The target is a DUF2188 domain-containing protein from Caulobacterales: MPTYRAYRLDADREFRSGVWIDARNDLDAVQRAEELCDPATPFVEVRKADRVIDEVDCEEVAEEKPSVSRSGSRGVA

The starting binder is an antibody Fv, numbered sequentially along each chain: VH: QVQLVQSGAEVKKPGASVKVSCKASGYTFTSFLMHWVRQAPGQGLEWMGWIFPSDGETNFAQIFQGRVTLTRDTSISTAYMDLNRLKSDDTAVYYCARTLLLRPGIYTDGMDVWGAGTTVTVSS VL: DIQMTQSPSSLSASVGDRVTITCQASQDVYDELNWYQQQPGKAPKLLIYDATSLQTGVPSRFSGSGSGTDFTFTISSLQPEDIGTYYCQQTFSPFTFGGGTKLEIK

In silico complex, binder last:
């Protein structure tokens, strides 16, 4: 089994669909999960087995990538 | 060219076992789940299980639990499906199918590349 | 197990017709639903994954919609090469195919 699972979540953080991620470590898995962000996918939850690694906020990822002057947003790393 | 080439047709008696092979080429065999799906004559598709070739981990449909074994040989990029205690209603075409790759390292549970199928006939 | 009920079991339509096939799940499968085409004598071909996403190389006349328990597959303008049997598949827990819809050209 690929080591990581990513759950695409809606605006209420309800499950929509899942994918498998083959990544070398937690950081790599989260970076790959950011690629699932789109207008229909506001959040992505990353898991390793039953353990939650991180939750990607897709709006913050888009704002961070344009390099806006806002502070306080956790970068996906 | 991505291909899944399956072994030839089999005729078996009730109570026997069958082993179907599925040789992959044109992609990195160890990076994709391999599914097994069967189709009885004139009937729909029935999922049997999957194997992850990298580590050999498997998952099975409940009705096949204990009767099906999925294995692989990574040195020749080949997956195997072994079904034991065959019954006449196991007569079907057996397919291997690769999981869908969306992006490098990201997979969904779709099945995008299929073998041509292996006919297994179980008759007394 | 999650049962998938496809409707209709068969249909006949003319070239250029809009064709609609439905799938109903016995419980919520969210967006975890795929559509396959199987032409006579061939292995299945993936058309749509995750309810609405068109697989690479699949013509845009094919589409999927729905979520939860009720899903629809549409061919906007039927072509002669679209003959075959269409299957839905849920992938939420673990995998179940619908019974199939046999599509024939008049």
């Amino acid at each position: 089994m690929p080591t990581y699972r990513a759950y695409r979540l809606d605006a209420d953080r309800e499950f929509r669909s899942g994918v498998w991620i083959d990544a070398r470590n937690d950081l790599d898995a989260v970076q790959r999960a950011e690629e699932l962000c789109d207008p229909a996918t506001p959040f992505v939850e990353v898991r390793k087995a039953d353990r939650v690694i991180d939750e990607v906020d897709c709006e913050e990822v888009a704002e961070e990538k344009p390099s806006v002057s806002r502070s306080g947003s956790r970068g996906v790393a | 060219q991505v291909q899944l080439v399956q072994s030839g047709a089999e005729v078996k008696k009730p109570g026997a076992s069958v082993k179907v092979s599925c040789k992959a080429s044109g992609y990195t065999f160890t990076s994709f789940l391999m599914h097994w799906v069967r189709q009885a004559p004139g009937q729909g598709l029935e999922w049997m299980g999957w194997i992850f070739p990298s580590d050999g981990e498997t998952n099975f449909a409940q009705i096949f639990q204990g009767r099906v074994t999925l294995t692989r040989d990574t040195s020749i990029s080949t997956a195997y499906m072994d079904l034991n205690r065959l019954k006449s209603d196991d007569t079907a075409v057996y397919y291997c199918a690769r999981t869908l790759l969306l992006r490098p390292g990201i997979y969904t549970d779709g099945m995008d590349v299929w073998g041509a199928g292996t006919t297994v006939t179980v008759s007394s | 197990d999650i049962q998938m009920t496809q409707s209709p079991s068969s249909l006949s339509a003319s070239v250029g017709d809009r064709v609609t096939i439905t799938c109903q799940a016995s419980q919520d499968v969210y967006d975890e639903l795929n559509w396959y085409q199987q032409q006579p004598g061939k292995a299945p071909k993936l058309l749509i994954y995750d309810a609405t996403s068109l697989q690479t190389g699949v013509p845009s006349r094919f589409s999927g919609s729905g979520s939860g328990t009720d899903f629809t597959f549409t061919i906007s303008s039927l072509q002669p090469e679209d003959i075959g049997t269409y299957y839905c598949q849920q992938t939420f827990s673990p995998f179940t195919f619908g019974g199939g819809t046999k599509l024939e050209i008049k």

The site centres on a target strand running from R16 to I21. The third heavy-chain binding loop, CDR-H3, makes backbone hydrogen bonds with target W20 and D22 and reaches a helix bearing R32, E35 and L36. The light chain covers target F15 through G18, while CDR-H2 rests on target M1. All structures and outcomes here are computed predictions, not measurements.

## Variant 1

Heavy-chain R103G/G105N replaces an arginine lying against target E35 and a glycine whose backbone bonds to target D22. The model says the pair greatly weakens the interface, so the starting design remains the baseline. No reliable pose emerges, and the two effects cannot be separated.

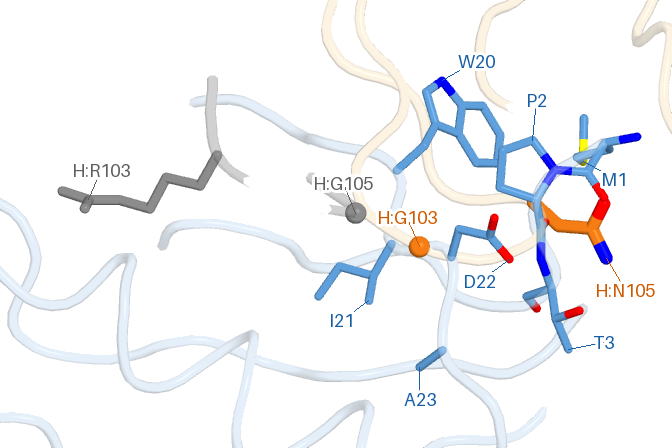
Heavy-chain R103G/G105N is overlaid on the baseline pose near target W20, I21 and D22, with old side chains gray, new ones orange and the target blue. The close-ups each come from a single predicted structure, whose polar contacts are dashed; the discussion ignores those that don't recur across predictions.

## Variant 2

Heavy-chain G105L/T108S changes the same glycine and a threonine that grazes target G18 and V19. The variant shows sharply reduced predicted binding and is dropped. Its placement is uncertain, but leucine may suit the polar surroundings of target D22 poorly.

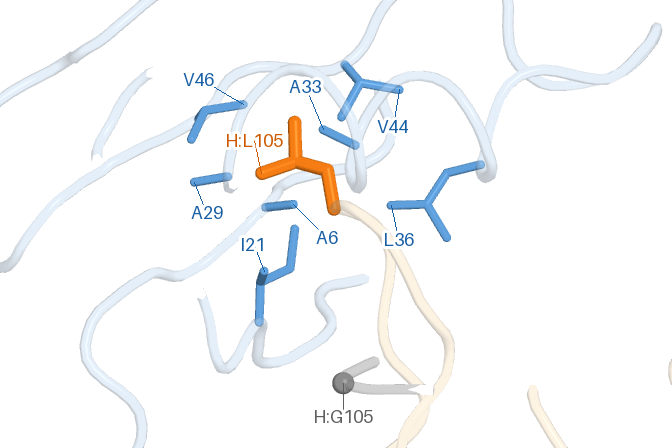
Heavy-chain G105L is overlaid on the baseline pose, with target I21, A29, A33 and L36.

## Variant 3

Heavy-chain R103S/G105P again alters the partners of target E35 and D22. Predicted binding goes down steeply, and the baseline stands. No dependable structure results, though proline lacks an amide hydrogen and restricts the backbone, which could disrupt pairing with the target.

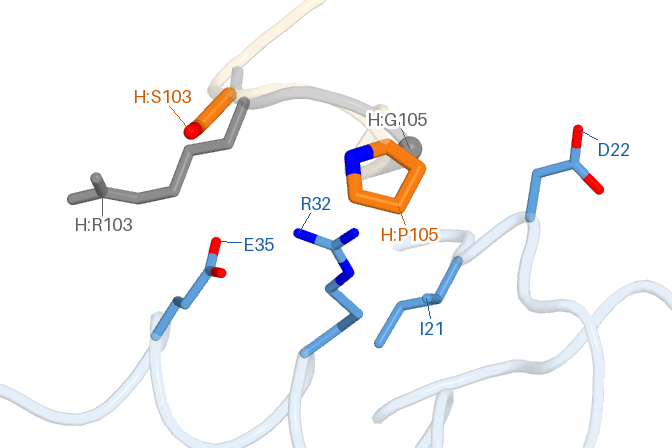
Heavy-chain R103S/G105P appears with target I21, D22, R32 and E35.

## Variant 4

Heavy-chain R103D changes only the arginine beside target E35. The swap badly hurts predicted binding and is discarded. The pose is unresolved, but repulsion between neighbouring carboxylates is a plausible cause.

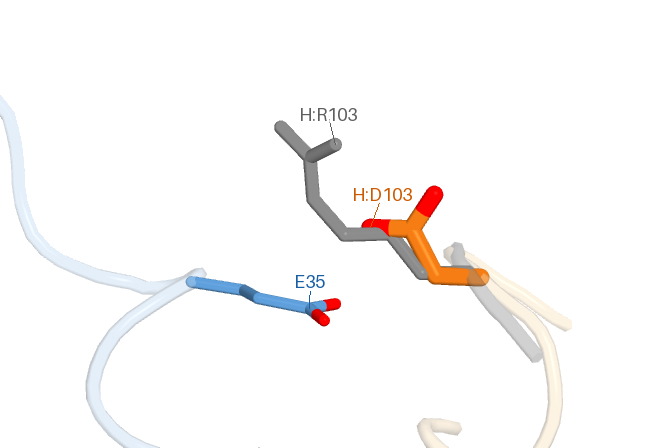
Heavy-chain R103D appears with target E35.

## Variant 5

Heavy-chain T99N/G105H replaces a threonine with no persistent target contact and the glycine paired with target D22. The predicted consequence is strengthened binding, and both swaps enter the baseline.

The histidine keeps the backbone bond, adds another hydrogen bond to target D22, and lies against both D22 and R32. Heavy-chain P104 loses its backbone bond to target R32. A polar ring plausibly suits these charged neighbours, although neither swap is tested alone.

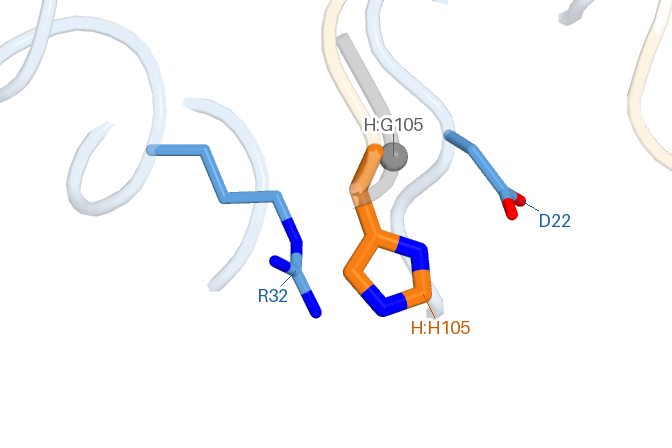
Heavy-chain G105H appears with target D22 and R32.

## Variant 6

Light-chain D31E lengthens an acid that holds target R16 through a salt bridge, packing and a backbone hydrogen bond. The model says the interface is about as strong as before, and the swap is not kept. All three interactions persist, suggesting that either acid reaches the arginine.

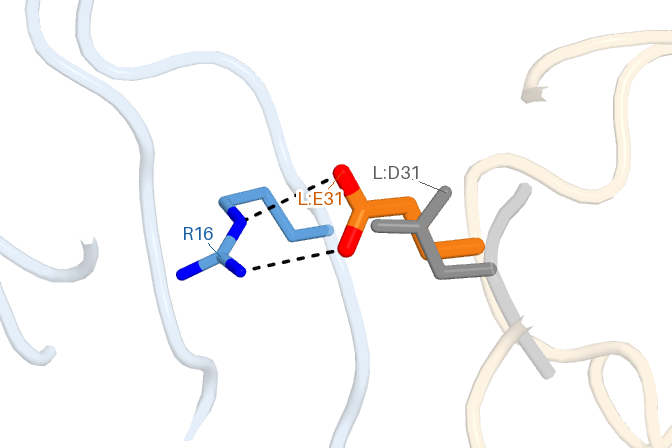
Light-chain D31E appears with target R16.

## Variant 7

Heavy-chain L102F/I106W enlarges a leucine that brushes target V19 and an isoleucine seated against target V19 and R32. The variant shows greatly reduced predicted binding and is set aside. The model cannot place it reliably, perhaps because the rings crowd the space between strand and helix.

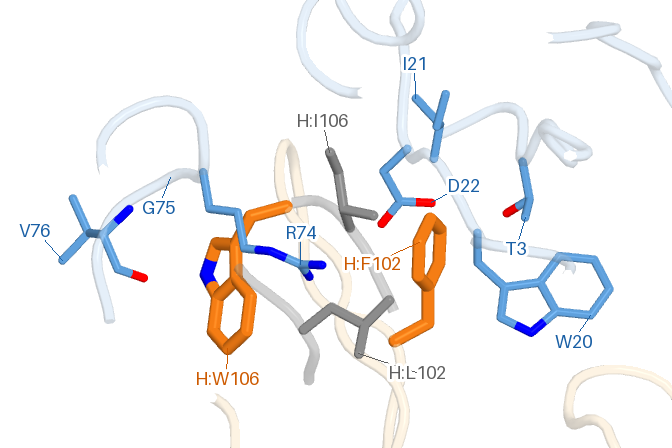
Heavy-chain L102F/I106W appears with target residues including W20, I21 and D22.

## Variant 8

Heavy-chain R103N with light-chain Y30V replaces an arginine hydrogen-bonded to the backbone of target E35 and a tyrosine resting on target F15. Predicted binding falls a long way, and neither swap is kept. Both shorter side chains may fall short of their partners, though no trustworthy pose confirms this.

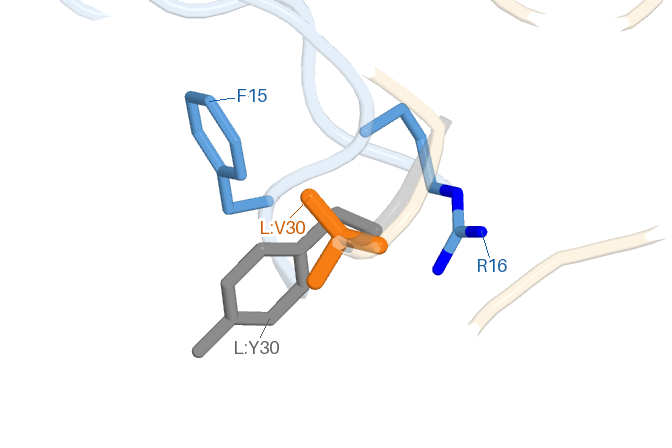
Light-chain Y30V is overlaid on the baseline pose beside target F15 and R16.

## Variant 9

Heavy-chain N99M/D109H changes an asparagine without lasting target contact and an aspartate hydrogen-bonded to target W20. The change severely hurts predicted binding and is rejected. With the pose unsettled, loss of that bond and a reshaped loop are both possible explanations.

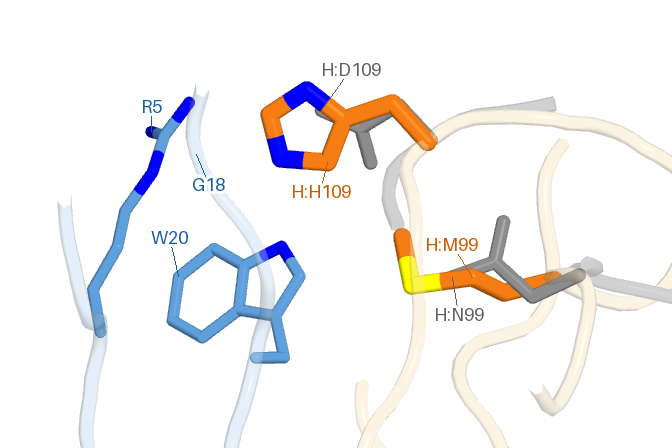
Heavy-chain N99M/D109H appears with target R5, G18 and W20.

## Variant 10

Light-chain F92N removes a ring that presses on target F15. The predicted consequence is stronger binding, and the swap joins the baseline.

The asparagine only skims target F15, and heavy-chain E57 stops packing against target M1. These contacts do not explain the gain.

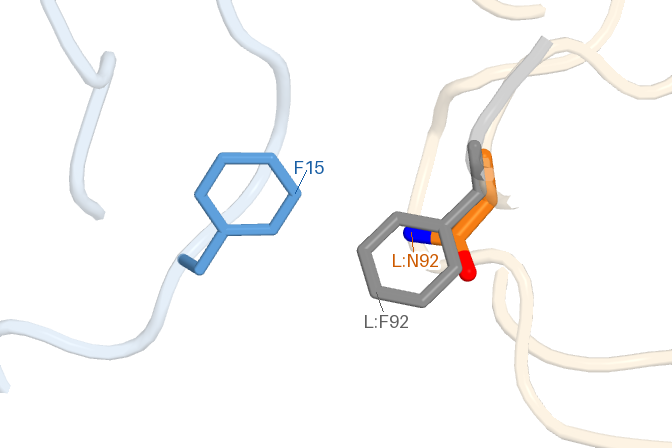
Light-chain F92N appears with target F15.

## Variant 11

Heavy-chain R103N/H105P/I106V comes with light-chain S53N. In the baseline, the arginine forms a salt bridge with target E35, the histidine engages target D22 and R32, and the isoleucine meets target V19, R32 and E35. The serine has no regular partner.

The model says these swaps greatly weaken the interface, and none is retained. No clear pose remains, plausibly because three contacting loop residues change together.

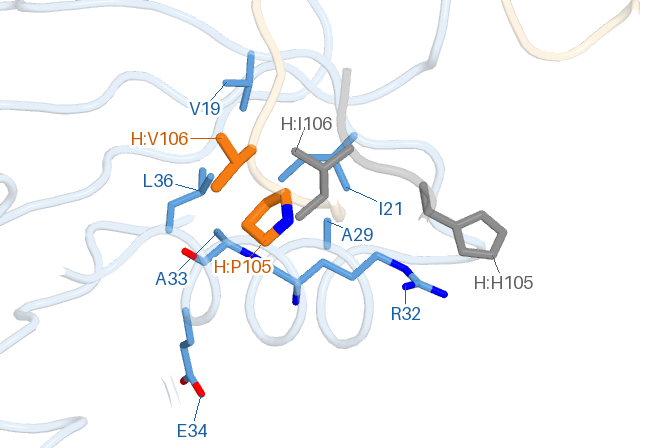
Heavy-chain H105P/I106V is overlaid on the baseline pose, with target V19, I21, R32 and L36.

## Variant 12

Heavy-chain L102Y/H105W enlarges the leucine near target V19 and the histidine against target D22 and R32. The variant shows much poorer predicted binding, leaving the baseline unchanged. Its geometry is uncertain, but excess bulk at either position could be responsible.

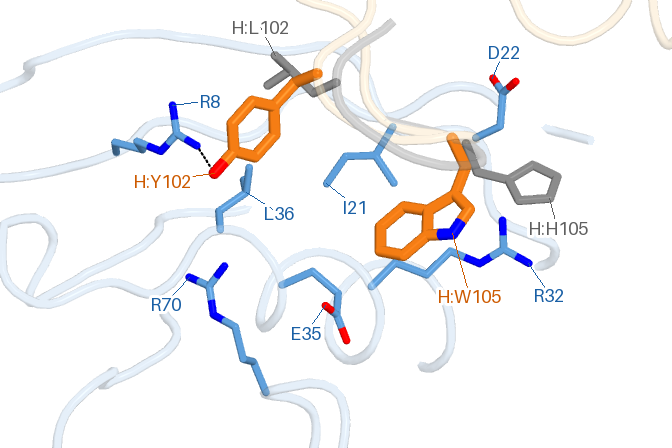
Heavy-chain L102Y/H105W appears with target residues including D22, R32, E35 and L36.

## Variant 13

Heavy-chain R103P removes the arginine's salt bridge and packing with target E35. Predicted binding drops sharply, and the swap is discarded. No firm pose is found; proline may distort the loop as well as forfeit reach to the helix.

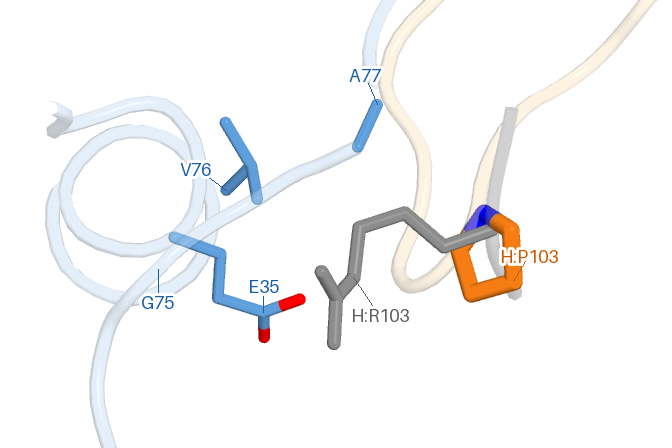
Heavy-chain R103P is overlaid on the baseline pose, with target E35, G75, V76 and A77.

## Variant 14

Heavy-chain R103Y accompanies light-chain D31E/D50H/P94G. The first three old residues form salt bridges with target E35, R16 and R8, respectively, while the proline makes no consistent contact. The change helps predicted binding, and all four swaps enter the baseline.

The tyrosine lies across target E35 and L36. Light-chain E31 now bridges both target R8 and R16, and light-chain H50 hydrogen-bonds to target R8 and S17. Heavy-chain H105 trades a hydrogen bond with target D22 for one with R32, keeping its backbone pairing.

Reach and packing may therefore matter more than positive charge at heavy-chain 103. Light-chain D31E, neutral alone, may become useful once the other acid releases target R8. No single swap can be credited.

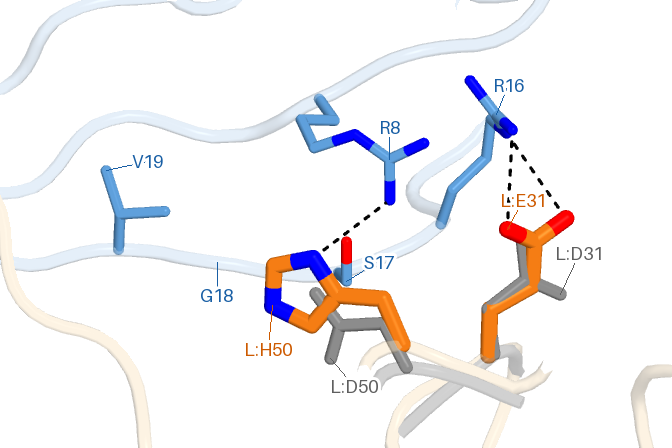
Light-chain D31E/D50H appears with target R8, R16 and S17.

## Variant 15

Heavy-chain H105P joins light-chain E31K/H50D/N92F. The heavy-chain histidine contacts target D22 and R32, while the light-chain residues engage target R8, R16 and S17 and graze F15. The predicted consequence is greatly weakened binding, so the baseline holds.

No convincing pose forms. Two swaps restore previously tolerated residues, so suspicion falls mainly on the proline and on a lysine facing two target arginines.

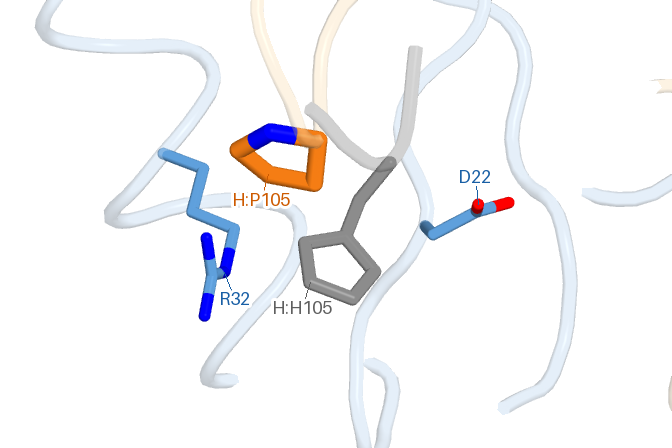
Heavy-chain H105P appears with target D22 and R32.

## Variant 16

Heavy-chain W50Y shrinks a ring resting on target M1. The model says the interface stays essentially intact, and the baseline keeps tryptophan. Tyrosine also meets the methionine, suggesting that either aromatic face suffices.

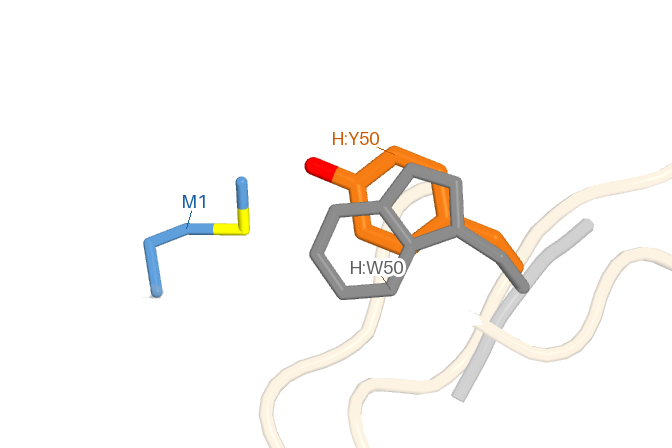
Heavy-chain W50Y appears with target M1.

## Variant 17

Heavy-chain F52Y adds a hydroxyl to a ring touching target M1 and P2. The variant shows roughly unchanged predicted binding and is not adopted. Tyrosine retains only the contact with target M1, so the one with P2 probably contributes little.

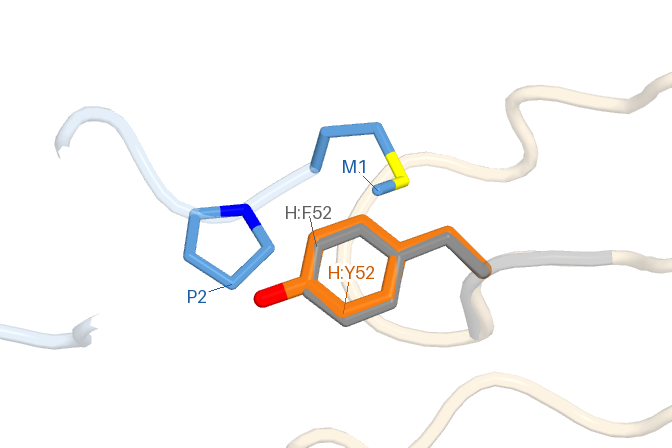
Heavy-chain F52Y appears with target M1 and P2, the baseline binder overlaid on the new pose.

## What the target favors

The best design is variant 14, with a confidently modelled interface and far better predicted binding than the start. It carries heavy-chain T99N/R103Y/G105H and light-chain D31E/D50H/F92N/P94G.

Its sequence is: VH: QVQLVQSGAEVKKPGASVKVSCKASGYTFTSFLMHWVRQAPGQGLEWMGWIFPSDGETNFAQIFQGRVTLTRDTSISTAYMDLNRLKSDDTAVYYCARNLLLYPHIYTDGMDVWGAGTTVTVSS VL: DIQMTQSPSSLSASVGDRVTITCQASQDVYEELNWYQQQPGKAPKLLIYHATSLQTGVPSRFSGSGSGTDFTFTISSLQPEDIGTYYCQQTNSGFTFGGGTKLEIK

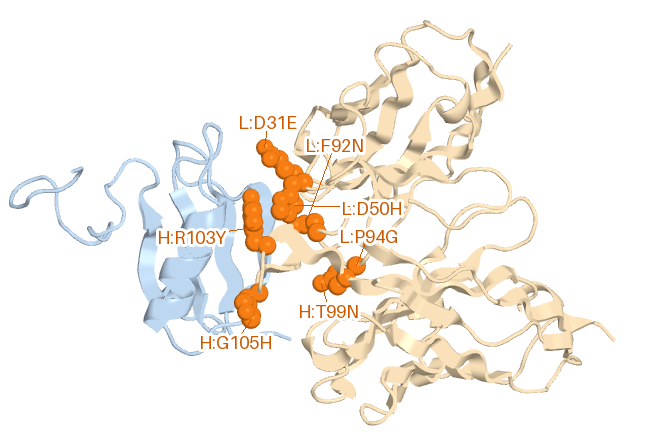
The final complex shows the target in pale blue and the binder in pale orange, with side chains that differ from the start as orange spheres.

The predictions favor a CDR-H3 whose backbone pairs with target D22 and W20 through heavy-chain positions 105 and 107. The preferred heavy-chain side chains are histidine at 105 against target D22 and R32, isoleucine at 106 between strand and helix, and tyrosine or arginine at 103 to reach target E35.

On the light chain, they favor acids at 31 and 32 facing target R8, R16 and R5, a hydrogen-bonding histidine at 50, and a retained tyrosine at 30 against target F15. Asparagine fares better than phenylalanine at light-chain 92. Heavy-chain 50 and 52 each accept either ring tried against target M1.

The predictions argue most directly against aspartate or proline at heavy-chain 103. Combined swaps also caution, less conclusively, against other short residues there, proline at heavy-chain 105, greater bulk at heavy-chain 102, 105 or 106, replacing heavy-chain D109, and positive charge at light-chain 31.